A minibinder against the putative acetyltransferase YdaF

The binder covers a mixed surface on YdaF, a putative ribosomal N-acetyltransferase from Clostridia. Helices present tryptophans and aliphatic side chains bordered by acidic groups, neighbouring strands add nonpolar and polar residues, and a loop offers exposed backbone.

Target sequence: MNICIETERLILRKFNIDDAVKLQEICSEQYILKWMPDWGVSMEVRKEWLKALIDQYKSIDKENIRVCLAVTLKDNGRLIGMIAIQNKEEVNNEIELAYFITENLSNKGYITEASKAITIWALNNFQLDYIMAIIEPDNFQSQRVIEKCGFIKQGTKYVVNTGEEYEKSYYYYRLYNKC

Starting binder, 76 residues: ETLAERVEGHFRLPRFLNRSVFLEMMRRVLEQAPSDEELREAEEAMARLRRRYGRELRREVRRVIREVLAEREAER

Modelled complex:
């Protein structure tokens, strides 16, 4: 499956191994690590993971929806973040939207633009009924982004998220397919 | 960075990987371990890792470590 999603200002593309350095820089930002400390891994771990992710792109289908894309600027090709659609085992294997973007570009509407594009693509490409997101109650910036994408808060879920030992409270959002 | 620390790093990372792809990656990493001692240290670290989710995956990685050790012993 060839996955490339173009927006007004962005190209959402498959990662390649050359992305490792810039991705490491982004994932070392305190802004990113505040909400996603588990991304603070070594370059060796990063490269090993990227190689596996790149190999996985060839096996994506309706039963293995794990699409993790590089968010890049159309004008200069700069990697600025990550956006993903995946089966989330921790939430009844529902299809989750997840993302992050470098701090310096976080208030320019880029991640909202990317999120709208990938969700439309995923809903249609996999014929999904809905996509969900879980967001910490005190992560107001991410809540604003998801709401601008048309997601509607459904309530609160208690989830043991990836890498966590105990349940935490998360706001639970859905975006339904209108087709 | 020790092998044990690298393996633990993979369990922290939000993976976006199918279970089979993750295990194949881990086998490649573990097969390239510089020594049997580093493999044993990684297994001990996995045995001590206290996570509610990923227990089955952790057990599978420990099994891979033991298989790699056994393969090395058989080739001596």
């Amino acid at each position: 499956m060839n996955i490339c999603i173009e927006t007004e200002r962005l190209i959402l593309r498959k990662f390649n191994i050359d992305d490792a350095v810039k991705l490491q820089e982004i994932c070392s930002e305190q802004y990113i690590l505040k909400w996603m400390p588990d991304w603070g891994v070594s370059m060796e771990v990063r490269k090993e993971w990227l190689k596996a992710l790149i190999d996985q792109y060839k096996s994506i289908d309706k039963e293995n929806i794990r699409v993790c894309l590089a968010v890049t600027l159309k004008d200069n090709g700069r990697l600025i973040g990550m956006i993903a659609i995946q089966n989330k085992e921790e939430v009844n294997n529902e299809i989750e939207l997840a993302y992050f973007i470098t701090e310096n570009l976080s208030n320019k509407g880029y991640i909202t633009e990317a999120s709208k594009a990938i969700t439309i693509w995923a809903l249609n490409n996999f014929q999904l009924d809905y996509i969900m997101a879980i967001i910490e109650p005190d992560n107001f910036q991410s809540q604003r982004v998801i709401e601008k994408c048309g997601f509607i808060k459904q309530g609160t879920k208690y989830v043991v998220n990836t890498g966590e030992e105990y349940e935490k409270s998360y706001y639970y959002y859905r975006l339904y397919n209108k087709c | 960075e020790t092998l044990a620390e690298r393996v633990e790093g993979h369990f922290r990372l939000p993976r976006f990987l199918n279970r089979s792809v993750f295990l194949e990656m881990m086998r490649r990493v573990l097969e390239q371990a510089p020594s049997d001692e580093e493999l044993r240290e990684a297994e001990e670290a996995m045995a001590r890792l206290r996570r509610r989710y990923g227990r089955e995956l952790r057990r599978e990685v420990r099994r891979v470590i033991r298989e790699v050790l056994a393969e090395r012993e058989a080739e001596r």

All structures and binding effects described here are computed, and none is measured. Each mutant is compared with the reference, the best design up to that point. Substitutions always refer to the binder.

1. For F16W+V21H+Y53G, predicted binding moves downward. F16 lies in the loop after the binder's first helix, against target W39, C68, M82, A84 and Q86. Tryptophan reaches further, to target Y99 and F100, but its backbone hydrogen bond moves from Q56 to R66. H21 gives up valine's contact with target A52, while G53 gains backbone bonds to target G163 and E164. A wider contact surface evidently does not ensure a better prediction.

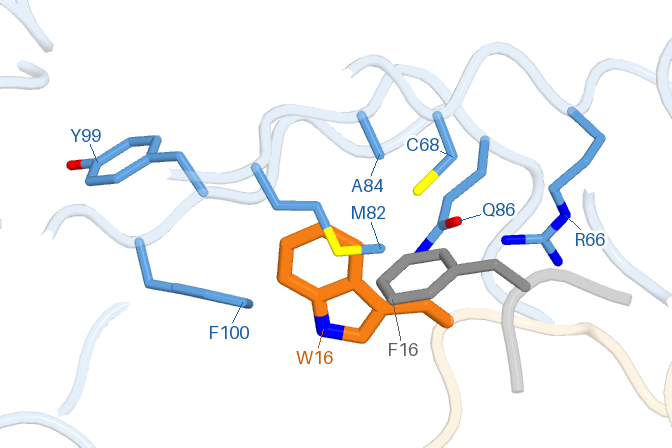
F16W among target R66, C68, M82, Y99 and F100, with the old side chain gray, the new one orange and target residues blue, as in all the close-ups. In every panel, a dashed line is a polar contact in that particular model; a bond that most other predictions lack is treated as absent in the text.

2. Predicted binding strength for L17W+V21Y+M25Y is far lower than for the reference. Binder L17 fits against target W49, A52 and L53. Tryptophan loses L53, and in the second helix Y21 loses target A52 while Y25 hydrogen-bonds to target E48. The whole binder shifts, suggesting that this patch cannot accommodate so much aromatic bulk.

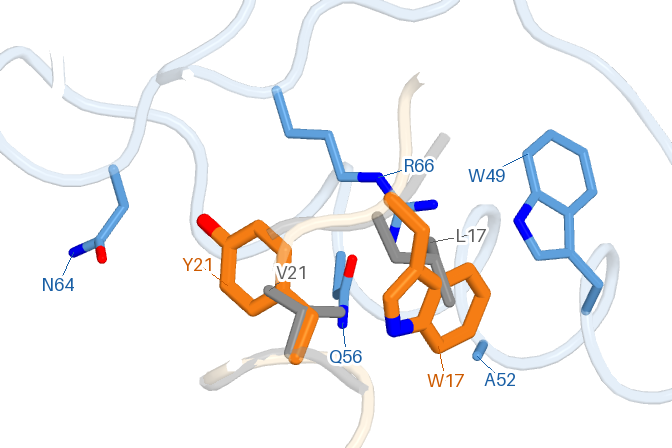
L17W and V21Y near target W49, A52, Q56 and R66, with the old binder laid onto the new pose.

3. The binder bearing E1G+R6L+N18D is expected to engage the target far less tightly. R6, in the first helix, forms salt bridges with target E44 and E48 that leucine cannot make. G1 drops a hydrogen bond to target S42, and D18 loses asparagine's bonds to target N64 and R66. The binder also becomes more negative, which probably suits this acidic surface poorly.

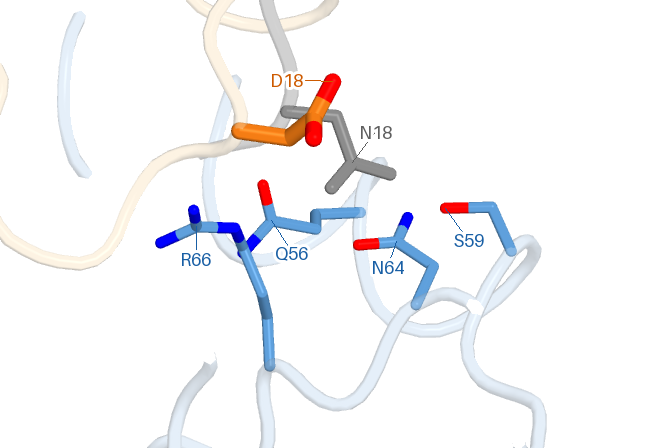
N18D beside target Q56, S59, N64 and R66.

4. Carrying R12P+R15N+Y53V, the binder is predicted to underperform the reference by a wide margin. P12 retains contact with target D38, N15 hydrogen-bonds to target T162, and V53 meets target E90 and V160. Binder L13, however, leaves target W39. Proline lacks a backbone amide hydrogen and may distort the end of the first helix.

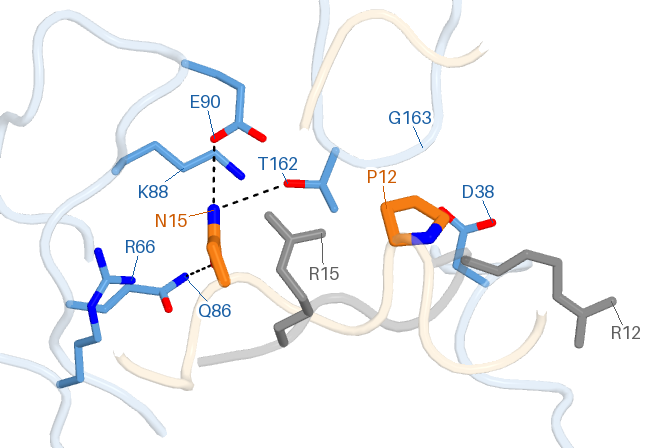
R15N and R12P with target D38, R66, T162 and G163.

5. The sequence containing R15N+F16I+R51V binds more tightly in the model. Where R15 only grazed target T162, N15 hydrogen-bonds to target R66 through both backbone and side chain. I16 exchanges target M82, A84 and Q86 for W49, keeping W39, C68 and the backbone bond to Q56. V51 gives up arginine's contacts with target G163. A compact branched residue plausibly suits the two tryptophans, although no substitution is tested alone. All three are carried into the new reference.

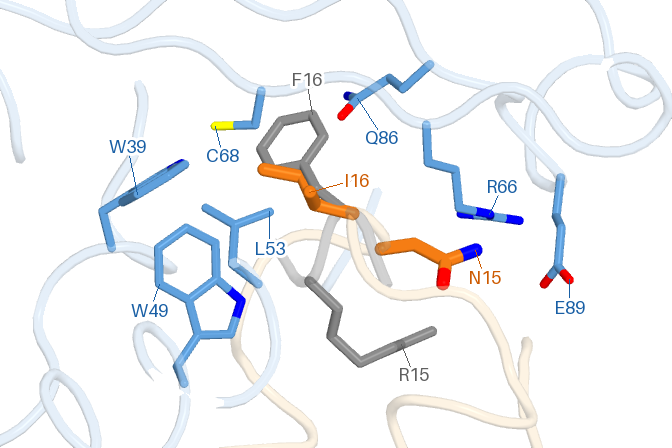
F16I and R15N with target W39, W49, R66 and C68.

6. The change N15W+L17F+R52K loosens the predicted hold on the target. W15 keeps the backbone bond to target R66 but loses the side-chain bond. F17 retains leucine's partners and adds target Q56, yet binder I16 leaves target W39, perhaps displaced by its larger neighbours. K52 still touches target V160 but lacks arginine's hydrogen bond to the target E165 backbone.

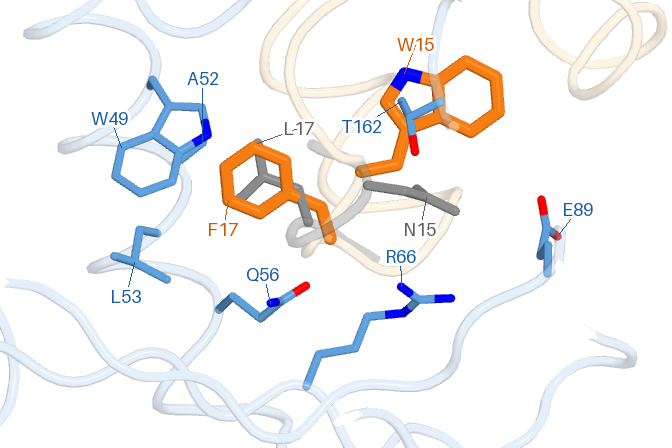
L17F and N15W near target W49, A52, L53, R66 and T162.

7. With N15E+L17Q+R19K, computed binding falls steeply. The loop slips along the target: E15 takes over I16's place against target W39, W49 and C68, I16 moves to target A52 and L53, and Q17 turns toward target R66. Residue 19 makes no lasting contact before or after. Placing a carboxylate among nonpolar side chains is probably costly.

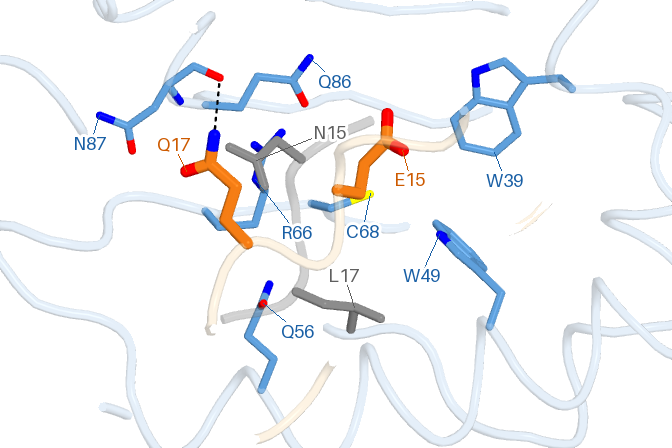
N15E and L17Q near target W39, W49, R66 and C68, with the old binder laid onto the new pose.

8. Binding of G9A+N18S+Y53G is predicted to be stronger than that of the reference. A9 rests a methyl group on target V45, which glycine only brushed, and alanine generally favors a helix. S18 adds a side-chain hydrogen bond to target Q56. G53 trades tyrosine's contacts with target E89 and E90 for backbone bonds to G163 and E164, while binder F11 settles against target T162 and G163. Glycine probably lets the two backbones approach, though the same bonds did not rescue mutant 1. This design becomes the reference, with all three substitutions retained.

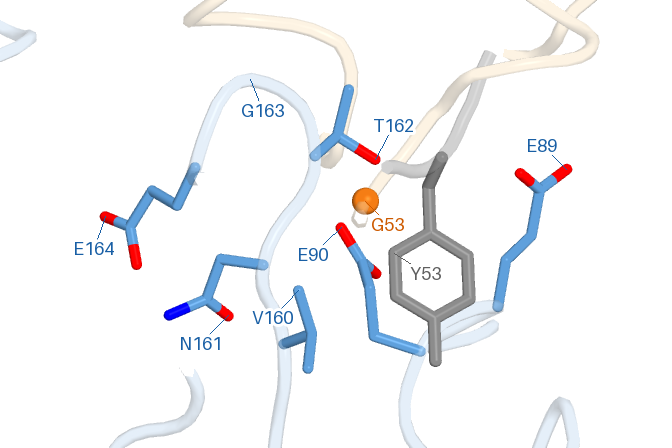
Y53G beside target E89, E90, G163 and E164.

9. The binder bearing F11Q+I16P+R28K engages the target less tightly in the prediction. Q11 abandons target T162 and G163, and P16 loses target W39. K28, in the second helix, fails to keep arginine's salt bridge with target D55 despite having the same charge. The backbone bonds from binder residues 52 and 53 also disappear, hinting that F11 helps support that pairing.

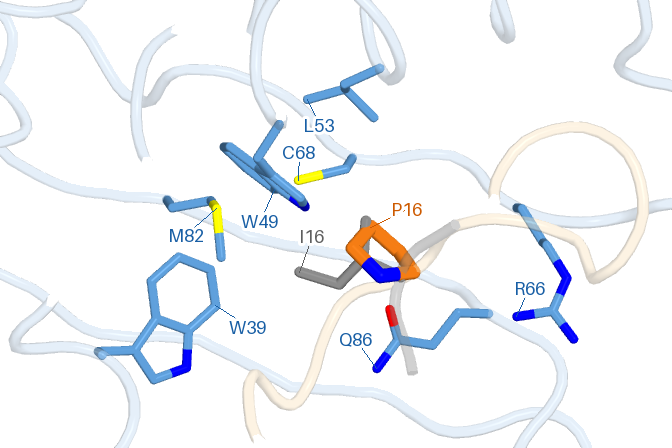
I16P among target W39, W49, L53 and C68.

10. With A9G+L17M+G53S, the binder is predicted to underperform the reference. G9 gives up target V45, and S53 exchanges the backbone pairing with target G163 and E164 for a hydrogen bond to E90. M17 preserves all of leucine's partners and adds target Q56, so the lost contacts at positions 9 and 53 offer the readier explanation.

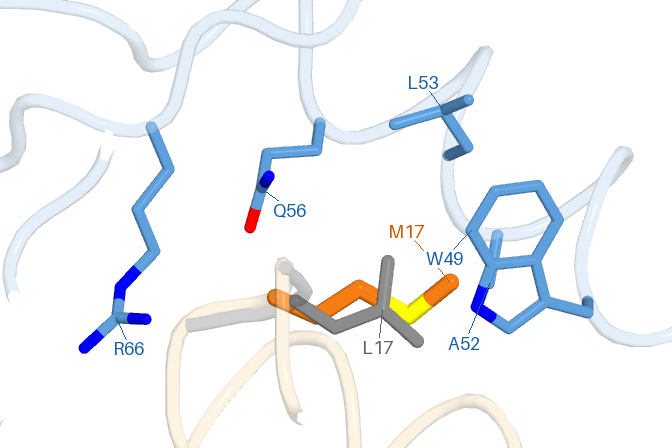
L17M against target W49, A52, L53 and Q56.

11. The sequence containing R6L+L13W+V21H is expected to bind far more loosely. L6 again forfeits the salt bridges to target E44 and E48. W13 stays against target W39 and W49 but swaps V41 for D38, and H21 moves from target A52 to D55. Binder H10 and R28 also lose their bonds to target E48 and D55, so the acidic border is probably left poorly matched.

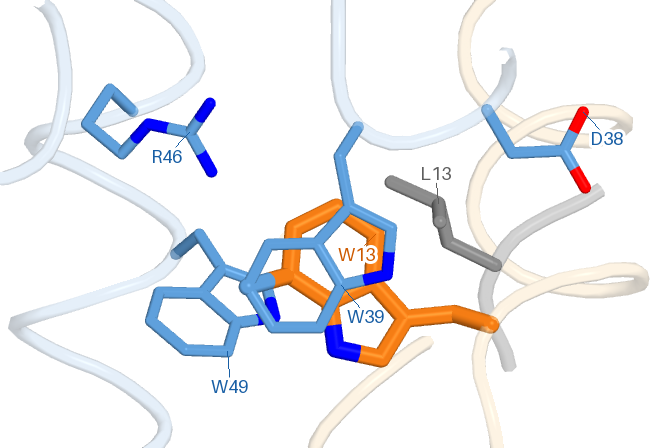
L13W near target D38, W39 and W49, with the old binder laid onto the new pose.

12. The effect of I16V+L17R+V51Q is a looser computed hold. The loop slips again: V16 leaves target W39 and C68 for the patch that L17 occupied, and R17 turns to target R66, a like charge. Q51 gains a hydrogen bond to the target G163 backbone, but binder F11 and R12 lose contact there. As in mutant 7, a polar residue at 17 appears unable to hold the loop in register.

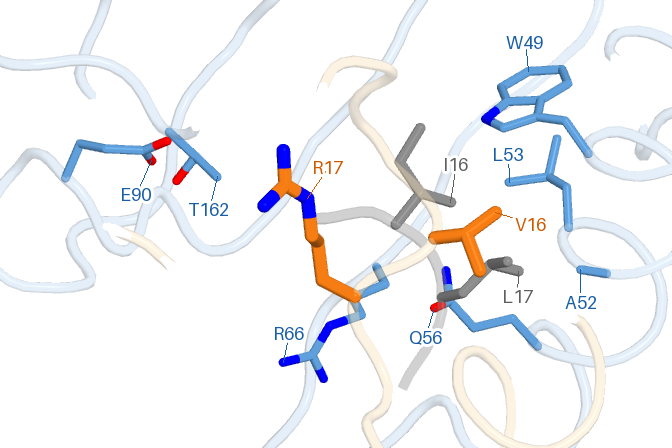
I16V and L17R near target W49, A52, L53 and R66, with the old binder laid onto the new pose.

13. For R6E+L17I+R19K, predicted binding drops sharply. The model cannot place the binder reliably, so the new contacts are unknown. In the reference, R6 pairs with target E44 and E48, L17 covers the patch around target A52, and R19 now pairs with target E89. Repulsion between binder E6 and the target's glutamates is a plausible cause.

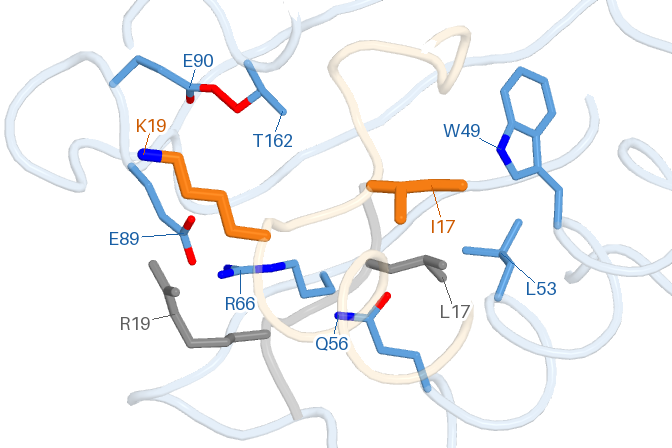
L17I and R19K with target W49, L53, Q56 and E89.

14. Modelled binding strength for R12V+V21R+V51A is below that of the reference. V12 still touches target D38 but cannot supply arginine's hydrogen bond to the G163 backbone. R21 leaves target A52 and bonds to the D55 backbone, while A51 touches target G163 as valine did. Each larger residue tried at 21 loses A52, suggesting that valine fits this spot better.

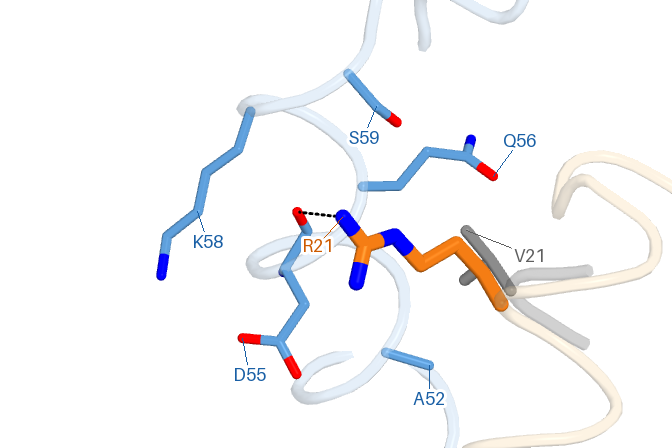
V21R beside target A52, D55 and Q56.

15. The binder bearing I16L+L17I+L57G is predicted to engage the target less tightly. L16 exchanges target C68 for M82 and Q86, and I17 loses target W49. G57 removes a marginal contact with target T162 from the fourth helix, and binder F11 also leaves the target loop. The swaps at 16 and 17 conserve size and hydrophobicity, so branching may matter, although glycine could also weaken its helix.

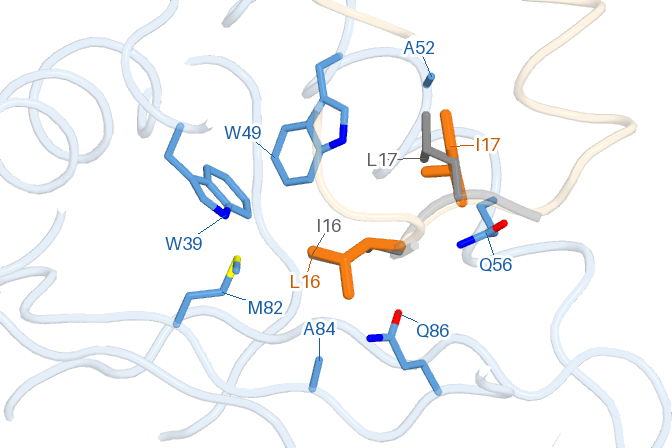
I16L and L17I among target W39, W49, A52, M82 and Q86.

16. Carrying E1K+V29A+R52E, the binder falls far short of the reference in predicted binding. No dependable arrangement of the complex emerges. In the reference, E1 hydrogen-bonds to target S42, V29 touches target E48, and R52 lies along target V160, E164 and E165. Glutamate at 52 would face acidic neighbours and may be repelled, but there are no new contacts to confirm this.

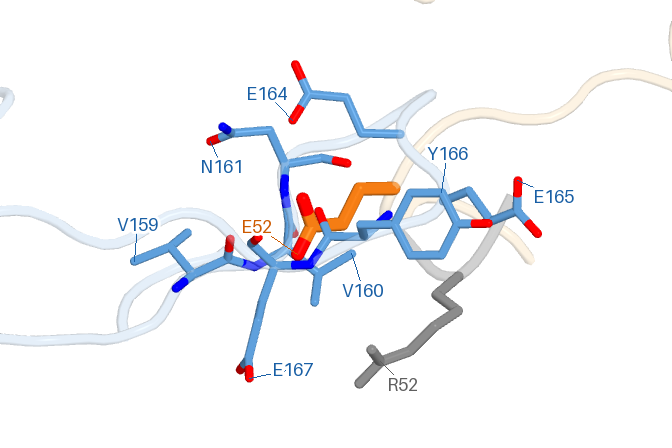
R52E beside target V160, E164, E165 and E167, with the variant laid onto the earlier design's pose.

17. The sequence containing F11S+V29K+G53Y binds far more loosely in the model. S11 loses target T162 and G163, and Y53 returns to target E89 and E90 at the expense of the backbone pairing. K29 gains a salt bridge with target E48, but binder R28 loses its own with target D55. The new ion pair apparently cannot offset the weakened grip on the target loop.

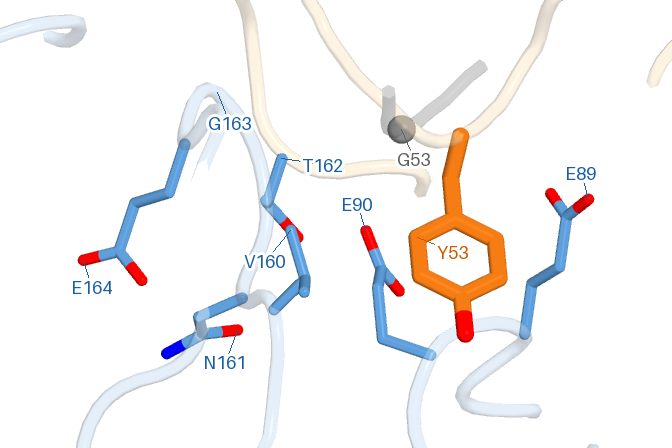
G53Y with target E89, E90, G163 and E164.

18. The change N15R+I16W+F22H makes the predicted hold much looser. R15 keeps the backbone bond to target R66 but brings a like charge near it. W16 reaches target M82, A84, Q86 and A98 while losing W49. Residue 22 has no lasting target contact in either form, so histidine might act through the binder's own fold. The contacts do not fully explain so large a fall.

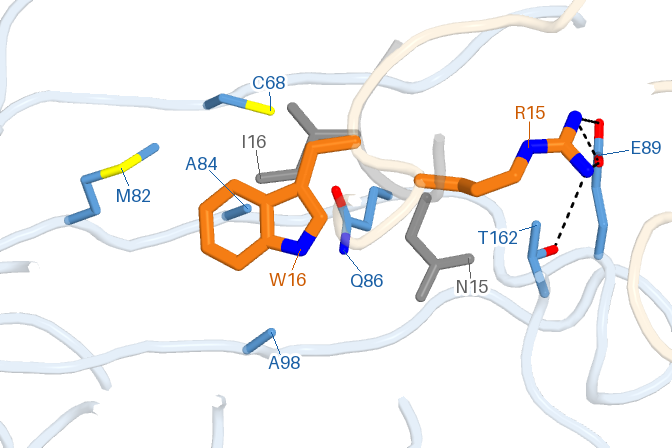
I16W and N15R near target C68, M82, A84, Q86 and A98.

The best design overall is mutant 8, which carries G9A+R15N+F16I+N18S+R51V+Y53G relative to the start. It is predicted to bind far better than the starting binder, and its interface is modelled with confidence.

Final sequence: ETLAERVEAHFRLPNILSRSVFLEMMRRVLEQAPSDEELREAEEAMARLRVRGGRELRREVRRVIREVLAEREAER

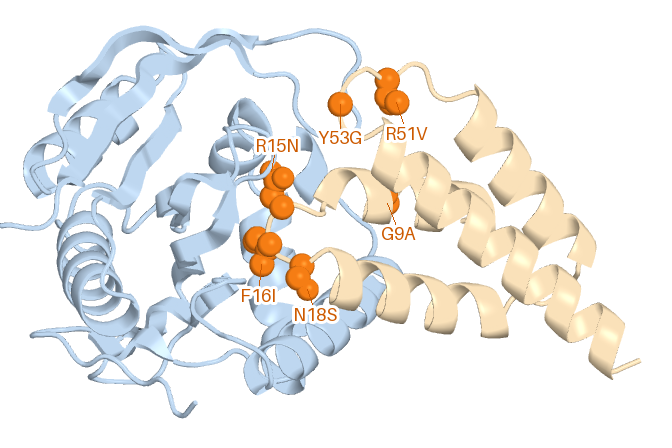
The final complex, with the target pale blue, the binder pale orange and the side chains that differ from the start as orange spheres.

Because the substitutions were always made in groups, the preferences at single positions are inferences. At the centre, the predictions favor aliphatic binder residues of moderate size: L13 and I16 against target W39 and W49, L17 against W49, A52 and L53, and V21 against A52. Alanine at binder position 9 adds a small contact with target V45. Short polar residues flank the central pair, with binder N15 bonding to target R66 and S18 to target Q56.

Around the edge, the predictions favor binder arginines at 6, 19 and 28, opposite target E44 and E48, E89 and D55 respectively, together with binder H10 bonded to target E48. The target loop from V160 to E165 is best met by binder F11, R12 and R52, with glycine at 53 allowing backbone pairing.

They disfavor bulkier replacements at binder positions 13, 16, 17 and 21, polar residues at 11 and 17, proline at 12 or 16, and acidic residues at 6 or 52. Even close substitutes for I16 and L17 appear only in mutants predicted to bind less well, which suggests that this target selects for side-chain shape as well as hydrophobicity.